The binder covers a surface of the MaoC-like domain-containing protein from a Gammaproteobacteria bacterium that has two parts: an exposed strand edge, and a largely hydrophobic patch of helices and loops beside it.

Target: METKVKSIEDVVFGEELPVYLPDTSLKKSAEFASLVGWEGARFSNHEKAKEEGLAGAMMPGILNQAYFSAMIHRWAPNSTLLSIDTIFRAPVIADQEYSMQATVTDIDEDQRIIEIDLIMSNQKKETRVLGTARIGL

Starting binder: MSDPLREFLDYERRHEGGWRIIQVEVGEDTVRLSLTINPDDPDDAETVEYEIAREELREFVREAAGVPPEEIR

In silico complex, binder last:
Amino acid sequence: METKVKSIEDVVFGEELPVYLPDTSLKKSAEFASLVGWEGARFSNHEKAKEEGLAGAMMPGILNQAYFSAMIHRWAPNSTLLSIDTIFRAPVIADQEYSMQATVTDIDEDQRIIEIDLIMSNQKKETRVLGTARIGL
Amino acid sequence: MSDPLREFLDYERRHEGGWRIIQVEVGEDTVRLSLTINPDDPDDAETVEYEIAREELREFVREAAGVPPEEIR
Repeated sequence: METKVKSIEDVVFGEELPVYLPDTSLKKSAEFASLVGWEGARFSNHEKAKEEGLAGAMMPGILNQAYFSAMIHRWAPNSTLLSIDTIFRAPVIADQEYSMQATVTDIDEDQRIIEIDLIMSNQKKETRVLGTARIGL
Repeated sequence: MSDPLREFLDYERRHEGGWRIIQVEVGEDTVRLSLTINPDDPDDAETVEYEIAREELREFVREAAGVPPEEIR
């Protein structure tokens, strides 16, 4: 991705990062399970997940955090992640469409730190994940 | 895969679908991962912390999500 922001001096309080559309496919869910070595059909089969009491096959939280990180890197490729905190308030179910949105909420030019609020929502605009990232730029 | 990273992943998996908090703090050589389950119920709320080599988490995230490794610097 070509740079959108090169330095902290270019960042505007309240600006929104480009919307990010994460890969929340069932295929990705199954690939993640294979990478970790998890056994079971519930990672690749919604009906099997429902038989175990879940709403369907689900996207792991750390993967969703990785997508937020990619969103930030796409916007500010020279940035360094300092922290990312997320609250998962509702399931992120595979094969549903989600969007990630982010807004700059603080700029500390002396420390060269930017604070960014994060939201992941579904097609009905219902919030699934809320978060805050702090980056160096 | 290191034991702390596997324990984090396994523990989150057991609580996928529930209300939970994941916190990542990036240090020079290590990353601190915190998982809080059931944060809305103080009688059941539980926080566990893991310390993972920064490079290990970077490599894992790149492979899992297809993102560049420098995103966790």

All structures and binding changes here are computed, with nothing measured in the lab.

The binder's first strand, R20 to V26, pairs with target L82 to F88. Its first helix lies against target V36, W38 and I62, and its second against target F32, L35 and A66. Each variant is made from, and compared with, the template, meaning the best design up to that point.

## Variant 1: F8S, I22P, A65G

Predicted engagement of the target by this variant wanes sharply. In the template, F8 touches target I62, A65 touches target Y67, and I22 hydrogen-bonds through its backbone to target Q65 and T86. The variant cannot be placed reliably, so its contacts are unknown. Proline lacks an amide hydrogen and may disrupt strand pairing, while the other mutations remove hydrophobic surface.

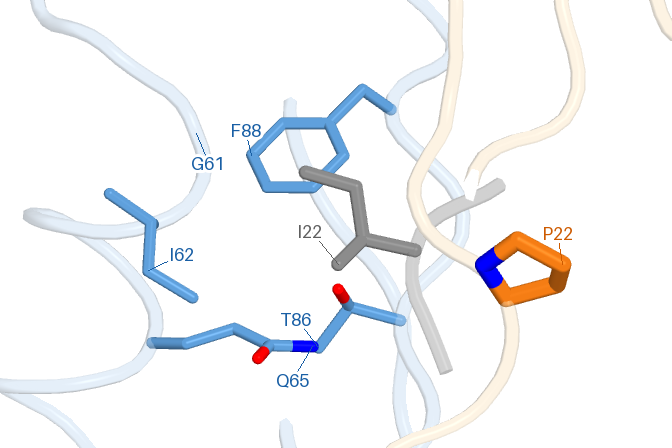
I22P, laid onto the earlier pose near target Q65, T86 and F88, with the old side chain gray, the new one orange and target residues blue. Each close-up shows one of several predicted models, with close polar atoms joined by dashes; a bond that most other predictions lack is treated as absent in the text.

## Variant 2: E12D, L33A

Here the mutations are E12D and L33A, and predicted binding worsens. In the first helix, E12 hydrogen-bonds to the backbone of target G61; the shorter aspartate loses that bond and touches target I62. L33A, in the second strand, removes a faint contact with the same isoleucine. Binder E16 also loses its salt bridge to target R42. Either shortened side chain could be responsible.

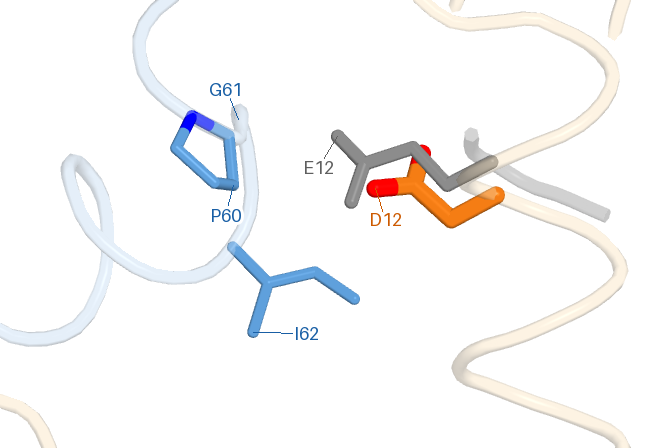
E12D beside target P60, G61 and I62.

## Variant 3: L57Y, R73Y

If the binder receives L57Y and R73Y, it is expected to bind more strongly. In the second helix, L57 has no lasting contact, whereas tyrosine brushes target Q65, S69, L81 and I84. At the binder's C-terminus, Y73 trades a hydrogen bond to the backbone of target P77 for light contact with target H73, P77 and S79. Binder L9 and E12 also settle against target W38. The larger ring at 57 may fill spare room, though neither mutation is isolated. This variant becomes the template.

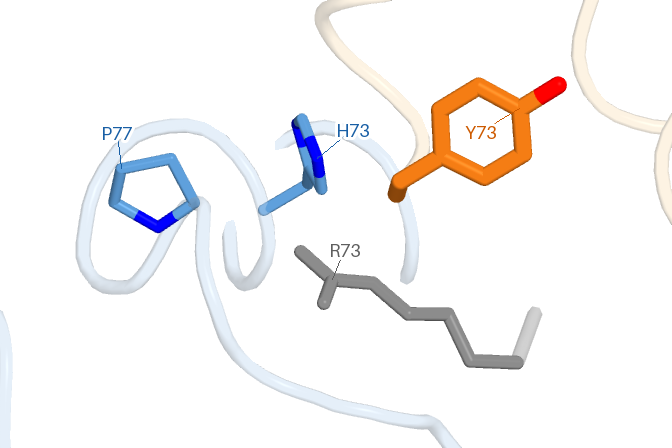
R73Y near target H73 and P77, with the old binder laid onto the new pose.

## Variant 4: L9Y, R54S, E70S

When L9Y, R54S and E70S enter the template, modelled binding declines steeply. L9 rests on target V36 and W38 and makes a backbone hydrogen bond to W38. Tyrosine reaches further, to target F32, A33 and P60, but loses that bond, and binder E12 and E16 leave W38. The serines give up faint contacts with target T80 and H73. The ring may be pushing the first helix out of position.

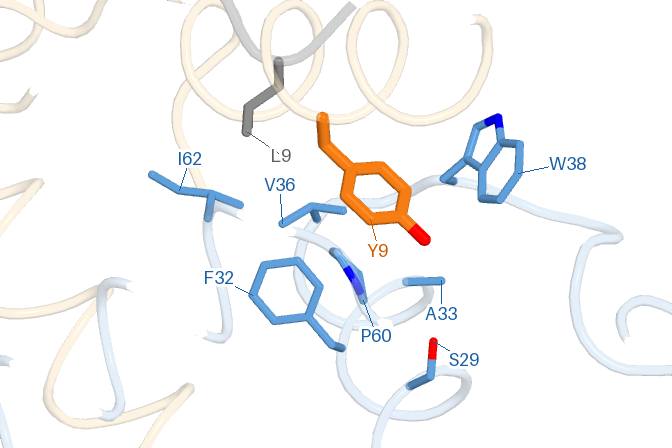
L9Y among target F32, A33, V36, W38 and P60.

## Variant 5: L9W, Y73Q

Computed engagement by the L9W, Y73Q variant falls sharply. Tryptophan spreads onto target F32, F43, P60 and I62, while Q73 loses the tyrosine's light contacts. Again the backbone bond from position 9 disappears, and binder E12 and E16 leave target W38. The repetition suggests that a large ring fits poorly here, however much it touches.

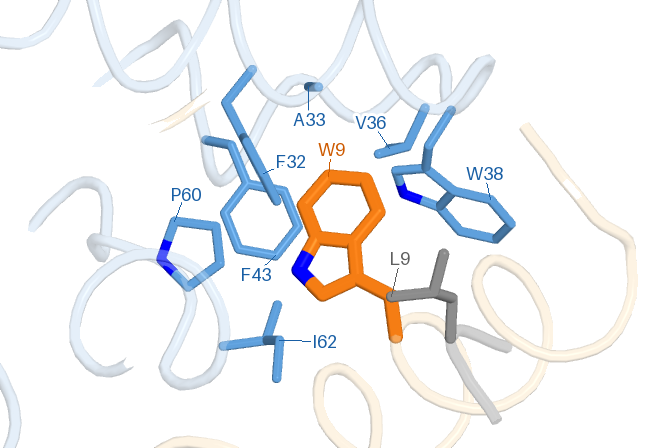
L9W among target F32, V36, W38, F43, P60 and I62.

## Variant 6: R13Q, R20L, E71Q

With R13Q, R20L and E71Q, predicted binding holds about level, and the template stays. Q13 keeps contact with target W38 and adds F43, but drops hydrogen bonds to target E39 and R42. L20 retains the backbone pairing with target F88, and Q71 the backbone bond to target H73. Such bonds need no particular side chain, which may explain the tolerance.

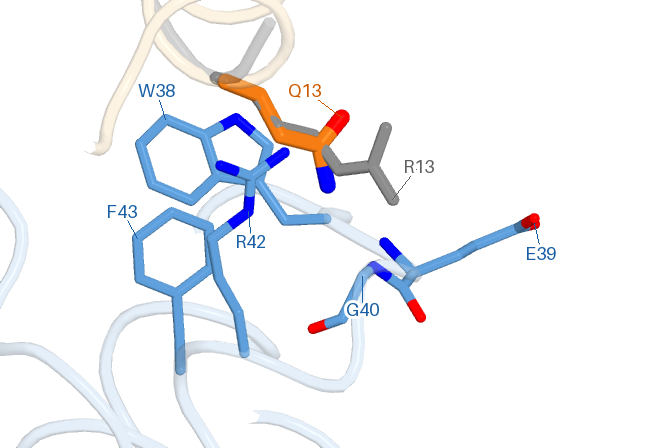
R13Q near target W38, E39, R42 and F43.

## Variant 7: R54F, A65K

Given R54F and A65K, the binder is predicted to bind less strongly. Both lie in the second helix. F54 loses the arginine's slight contact with target T80. K65 keeps the alanine's contact with target A66, reaches A70 and gains a backbone bond to target K28, while binder V61 slips off A66. Lysine may suit this nonpolar patch poorly, but the contacts do not settle the cause.

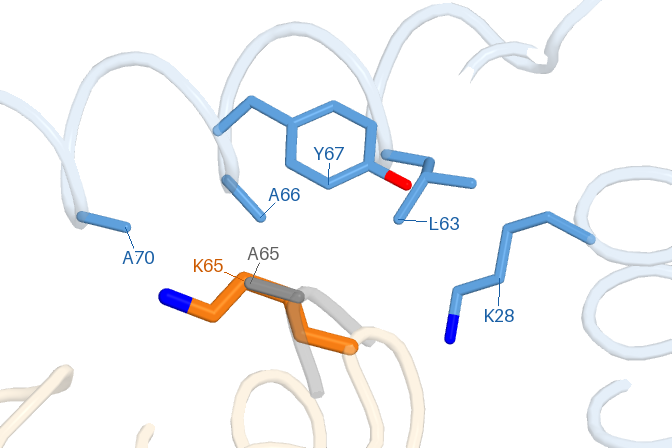
A65K near target K28, A66 and A70.

## Variant 8: R20M, F60A, A65E

When R20M, F60A and A65E are introduced, expected binding drops steeply. M20 preserves the pairing with target F88, and E65 moves from target A66 to A70, hydrogen-bonding to its backbone. F60 lies against target F32, V36 and I62, and alanine reaches none of them. Emptying that hydrophobic site is the likeliest cause, though it is not tested alone.

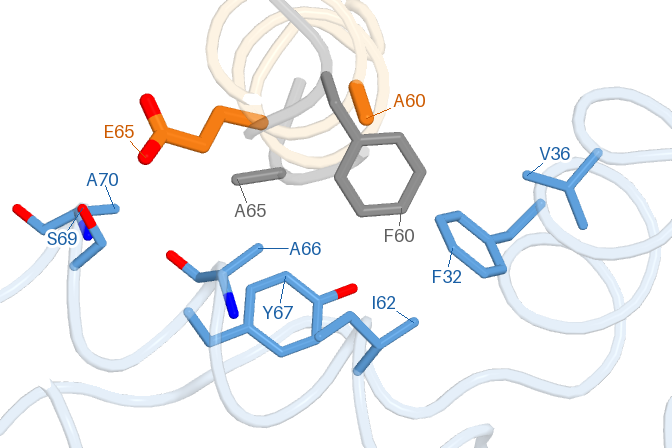
A65E and F60A with target F32, V36, I62, A66 and A70.

## Variant 9: G18Y, I22H, A65L

Predicted engagement by the G18Y, I22H, A65L variant persists almost unchanged, and the template stays. The binder shifts on the target. In the loop, Y18 lies against target R89, where glycine only grazed F88. H22 gives up target I62, F88 and the backbone bonds to Q65 and T86, touching D85 instead. L65 keeps target A66 and adds Y67 and a backbone bond to K28. Gains may offset losses.

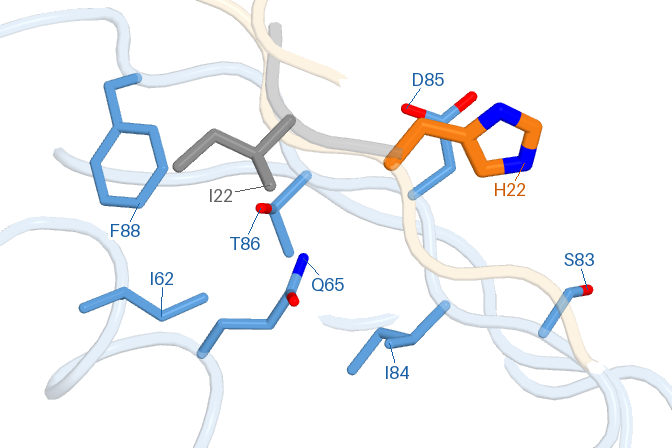
I22H near target I62, Q65, D85, T86 and F88.

## Variant 10: R54M, V61A

The next pair is R54M and V61A, and computed binding worsens greatly. M54 loses a marginal contact with target T80, and A61 no longer reaches target A66. Valine's branched side chain plausibly fills the space over that small residue, although such modest contact changes do not fully explain so large a drop.

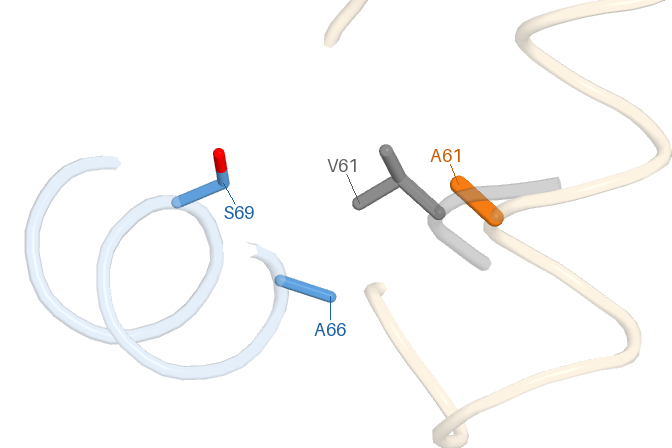
V61A opposite target A66 and S69.

## Variant 11: L9P, R13H

If L9P and R13H are made, the binder is expected to bind far less strongly. P9 still touches target W38 but loses V36 and the backbone bond. H13 keeps target W38 and lies against R42 and F43, giving up E39. Proline probably distorts the first helix, and binder E12 and E16 again leave W38.

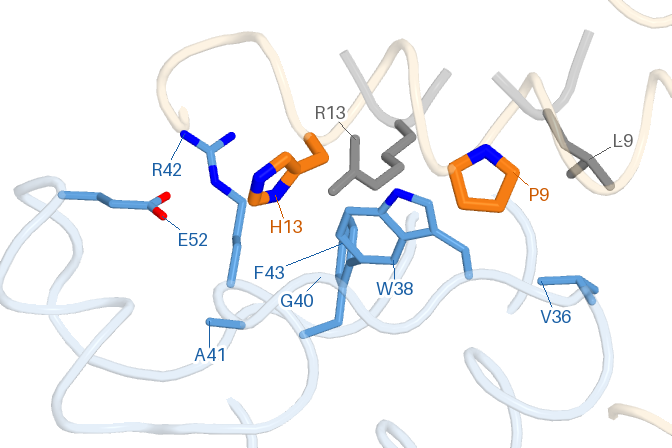
R13H and L9P near target V36, W38, R42 and F43.

## Variant 12: Q23D, R54F, E71K

When Q23D, R54F and E71K enter the template, predicted binding declines. On the pairing strand, Q23 lies against target D85, so aspartate brings two negative charges together. F54 loses the light touch on target T80, and K71 the backbone bond to target H73. Repulsion is a reasonable explanation, though either loss may contribute.

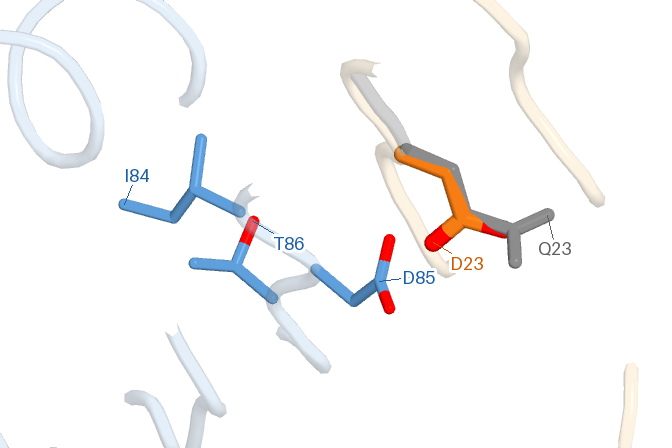
Q23D beside target I84, D85 and T86.

## Variant 13: E16N, Q23R

Modelled engagement by the E16N, Q23R variant wanes. R23 forms a salt bridge with target D85, which should be favorable. In the loop, E16 touches target W38, F43 and P60 and hydrogen-bonds to the backbone of G61. The shorter asparagine keeps only F43 of these, turning to target R42 and M58. Lost reach at 16 may outweigh the new charge pair.

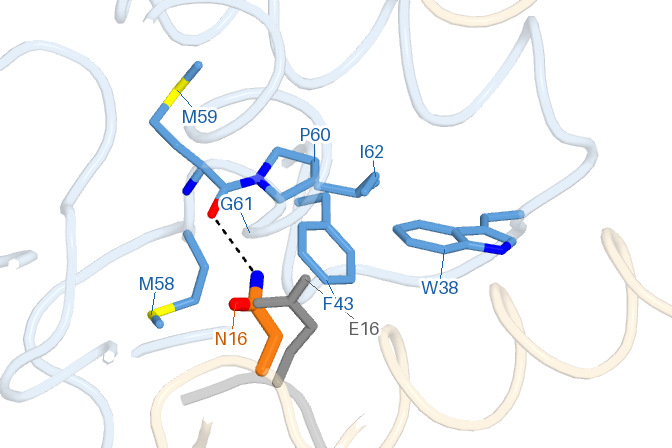
E16N among target W38, F43, M58, P60 and G61.

## Variant 14: E12P, R20Q, Y73L

For E12P, R20Q and Y73L, computed binding worsens. Q20 still pairs with target F88, and L73 merely grazes target T80 in place of the tyrosine's neighbors. P12 loses target W38, and binder E16 comes away from target W38, F43 and P60. Proline may again be unsettling the first helix and the loop after it.

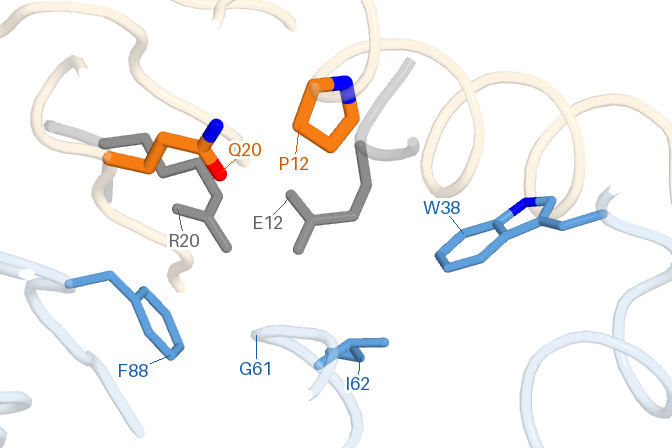
R20Q and E12P with target W38, G61, I62 and F88.

## Variant 15: Y57V, E63Y

Carrying Y57V and E63Y, the binder is predicted to bind less strongly. Valine loses all the tyrosine's light contacts with target Q65, S69, L81 and I84. Further along the helix, Y63 still skims target L35 but no longer K28. The result fits a useful space-filling role for Y57, without isolating it.

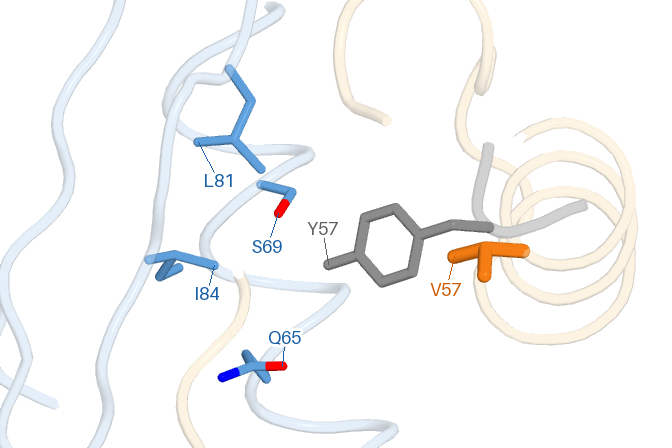
Y57V facing target Q65, S69, L81 and I84.

## Variant 16: R13E, W19E, Y73R

When R13E, W19E and Y73R are introduced, predicted binding improves. E13 lets go of target E39 but keeps W38 and the backbone bond to R42, placing a negative charge near that arginine. W19 simply lies against target R89; E19 adds a salt bridge to it, as does binder D40. The restored R73 hydrogen-bonds to the backbone of target N78. Better charge matching is a plausible reason, and all three mutations pass into the new template.

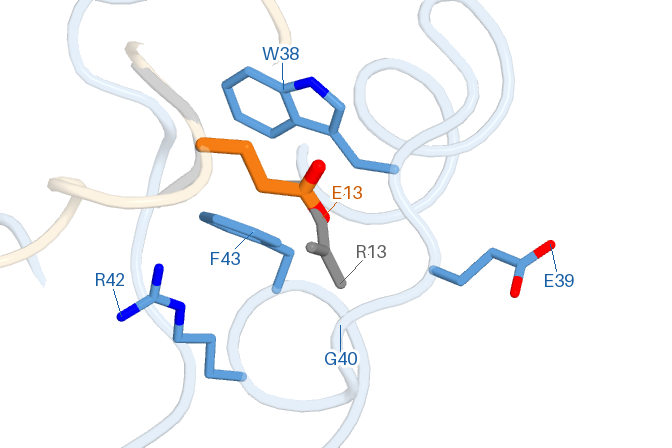
R13E near target W38, E39, R42 and F43.

## Variant 17: V26I, E63D, I72F

Expected engagement by the V26I, E63D, I72F variant stays about the same, and the template is kept. I26 preserves the valine's contact with target L81 and backbone pairing with L82. D63 loosens its contact with target L35, and F72 loses a backbone bond to target H73. These peripheral positions appear forgiving.

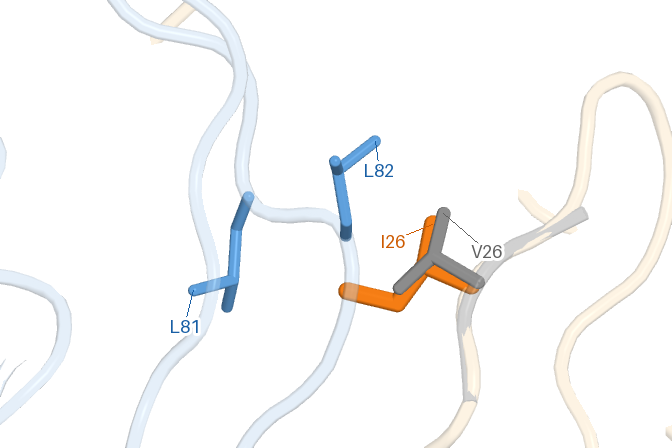
V26I against target L81 and L82.

## Variant 18: G17D, Q23R, A45R

With G17D, Q23R and A45R, modelled binding holds roughly steady, so the template stays. G17 only skims target M58 and P91, whereas aspartate rests on M58 and forms a salt bridge with target R42. Binder E16, however, loses its backbone bond to R42, perhaps cancelling the gain. R23 touches target D85 without a salt bridge this time, and position 45 remains out of contact.

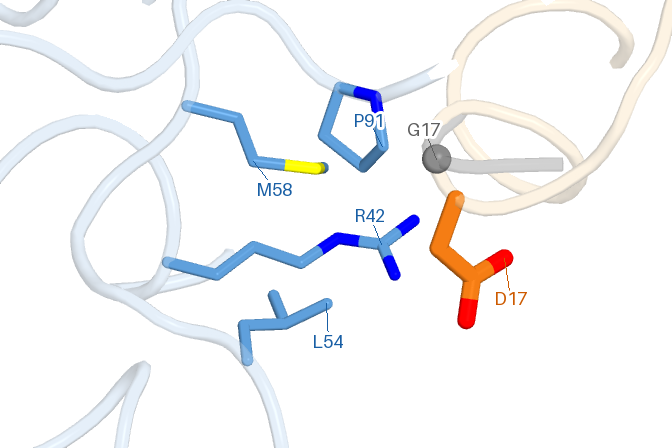
G17D near target R42, M58 and P91.

## What this target wants

The best design is variant 16, which differs from the start by R13E, W19E and L57Y and is predicted to bind more strongly.

Final binder: MSDPLREFLDYEERHEGGERIIQVEVGEDTVRLSLTINPDDPDDAETVEYEIAREEYREFVREAAGVPPEEIR

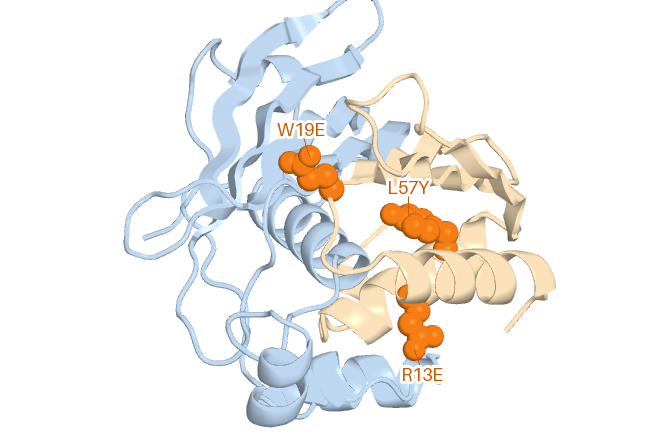
The final complex, with the target pale blue, the binder pale orange and side chains that differ from the start as orange spheres.

The predictions favor a binder strand that pairs through positions 20, 22, 24 and 26 with the target's edge from L82 to F88. Several side chains preserve that pairing at 20, and either valine or isoleucine serves at 26. Beside the strand, they favor fitted hydrophobic groups: leucine at 9 against target V36 and W38, phenylalanine at 60 against F32, V36 and I62, valine at 61 over A66, and tyrosine at 57 near L81 and I84. Glutamates suit positions 13 and 19, near target R42 and R89, and the long glutamates at 12 and 16 appear worth keeping against target W38.

The predictions disfavor proline in the first helix or pairing strand, large rings at 9, smaller side chains at 57, 60 or 61, and a negative charge at 23 opposite target D85. Every variant combines mutations, so these preferences remain inferences.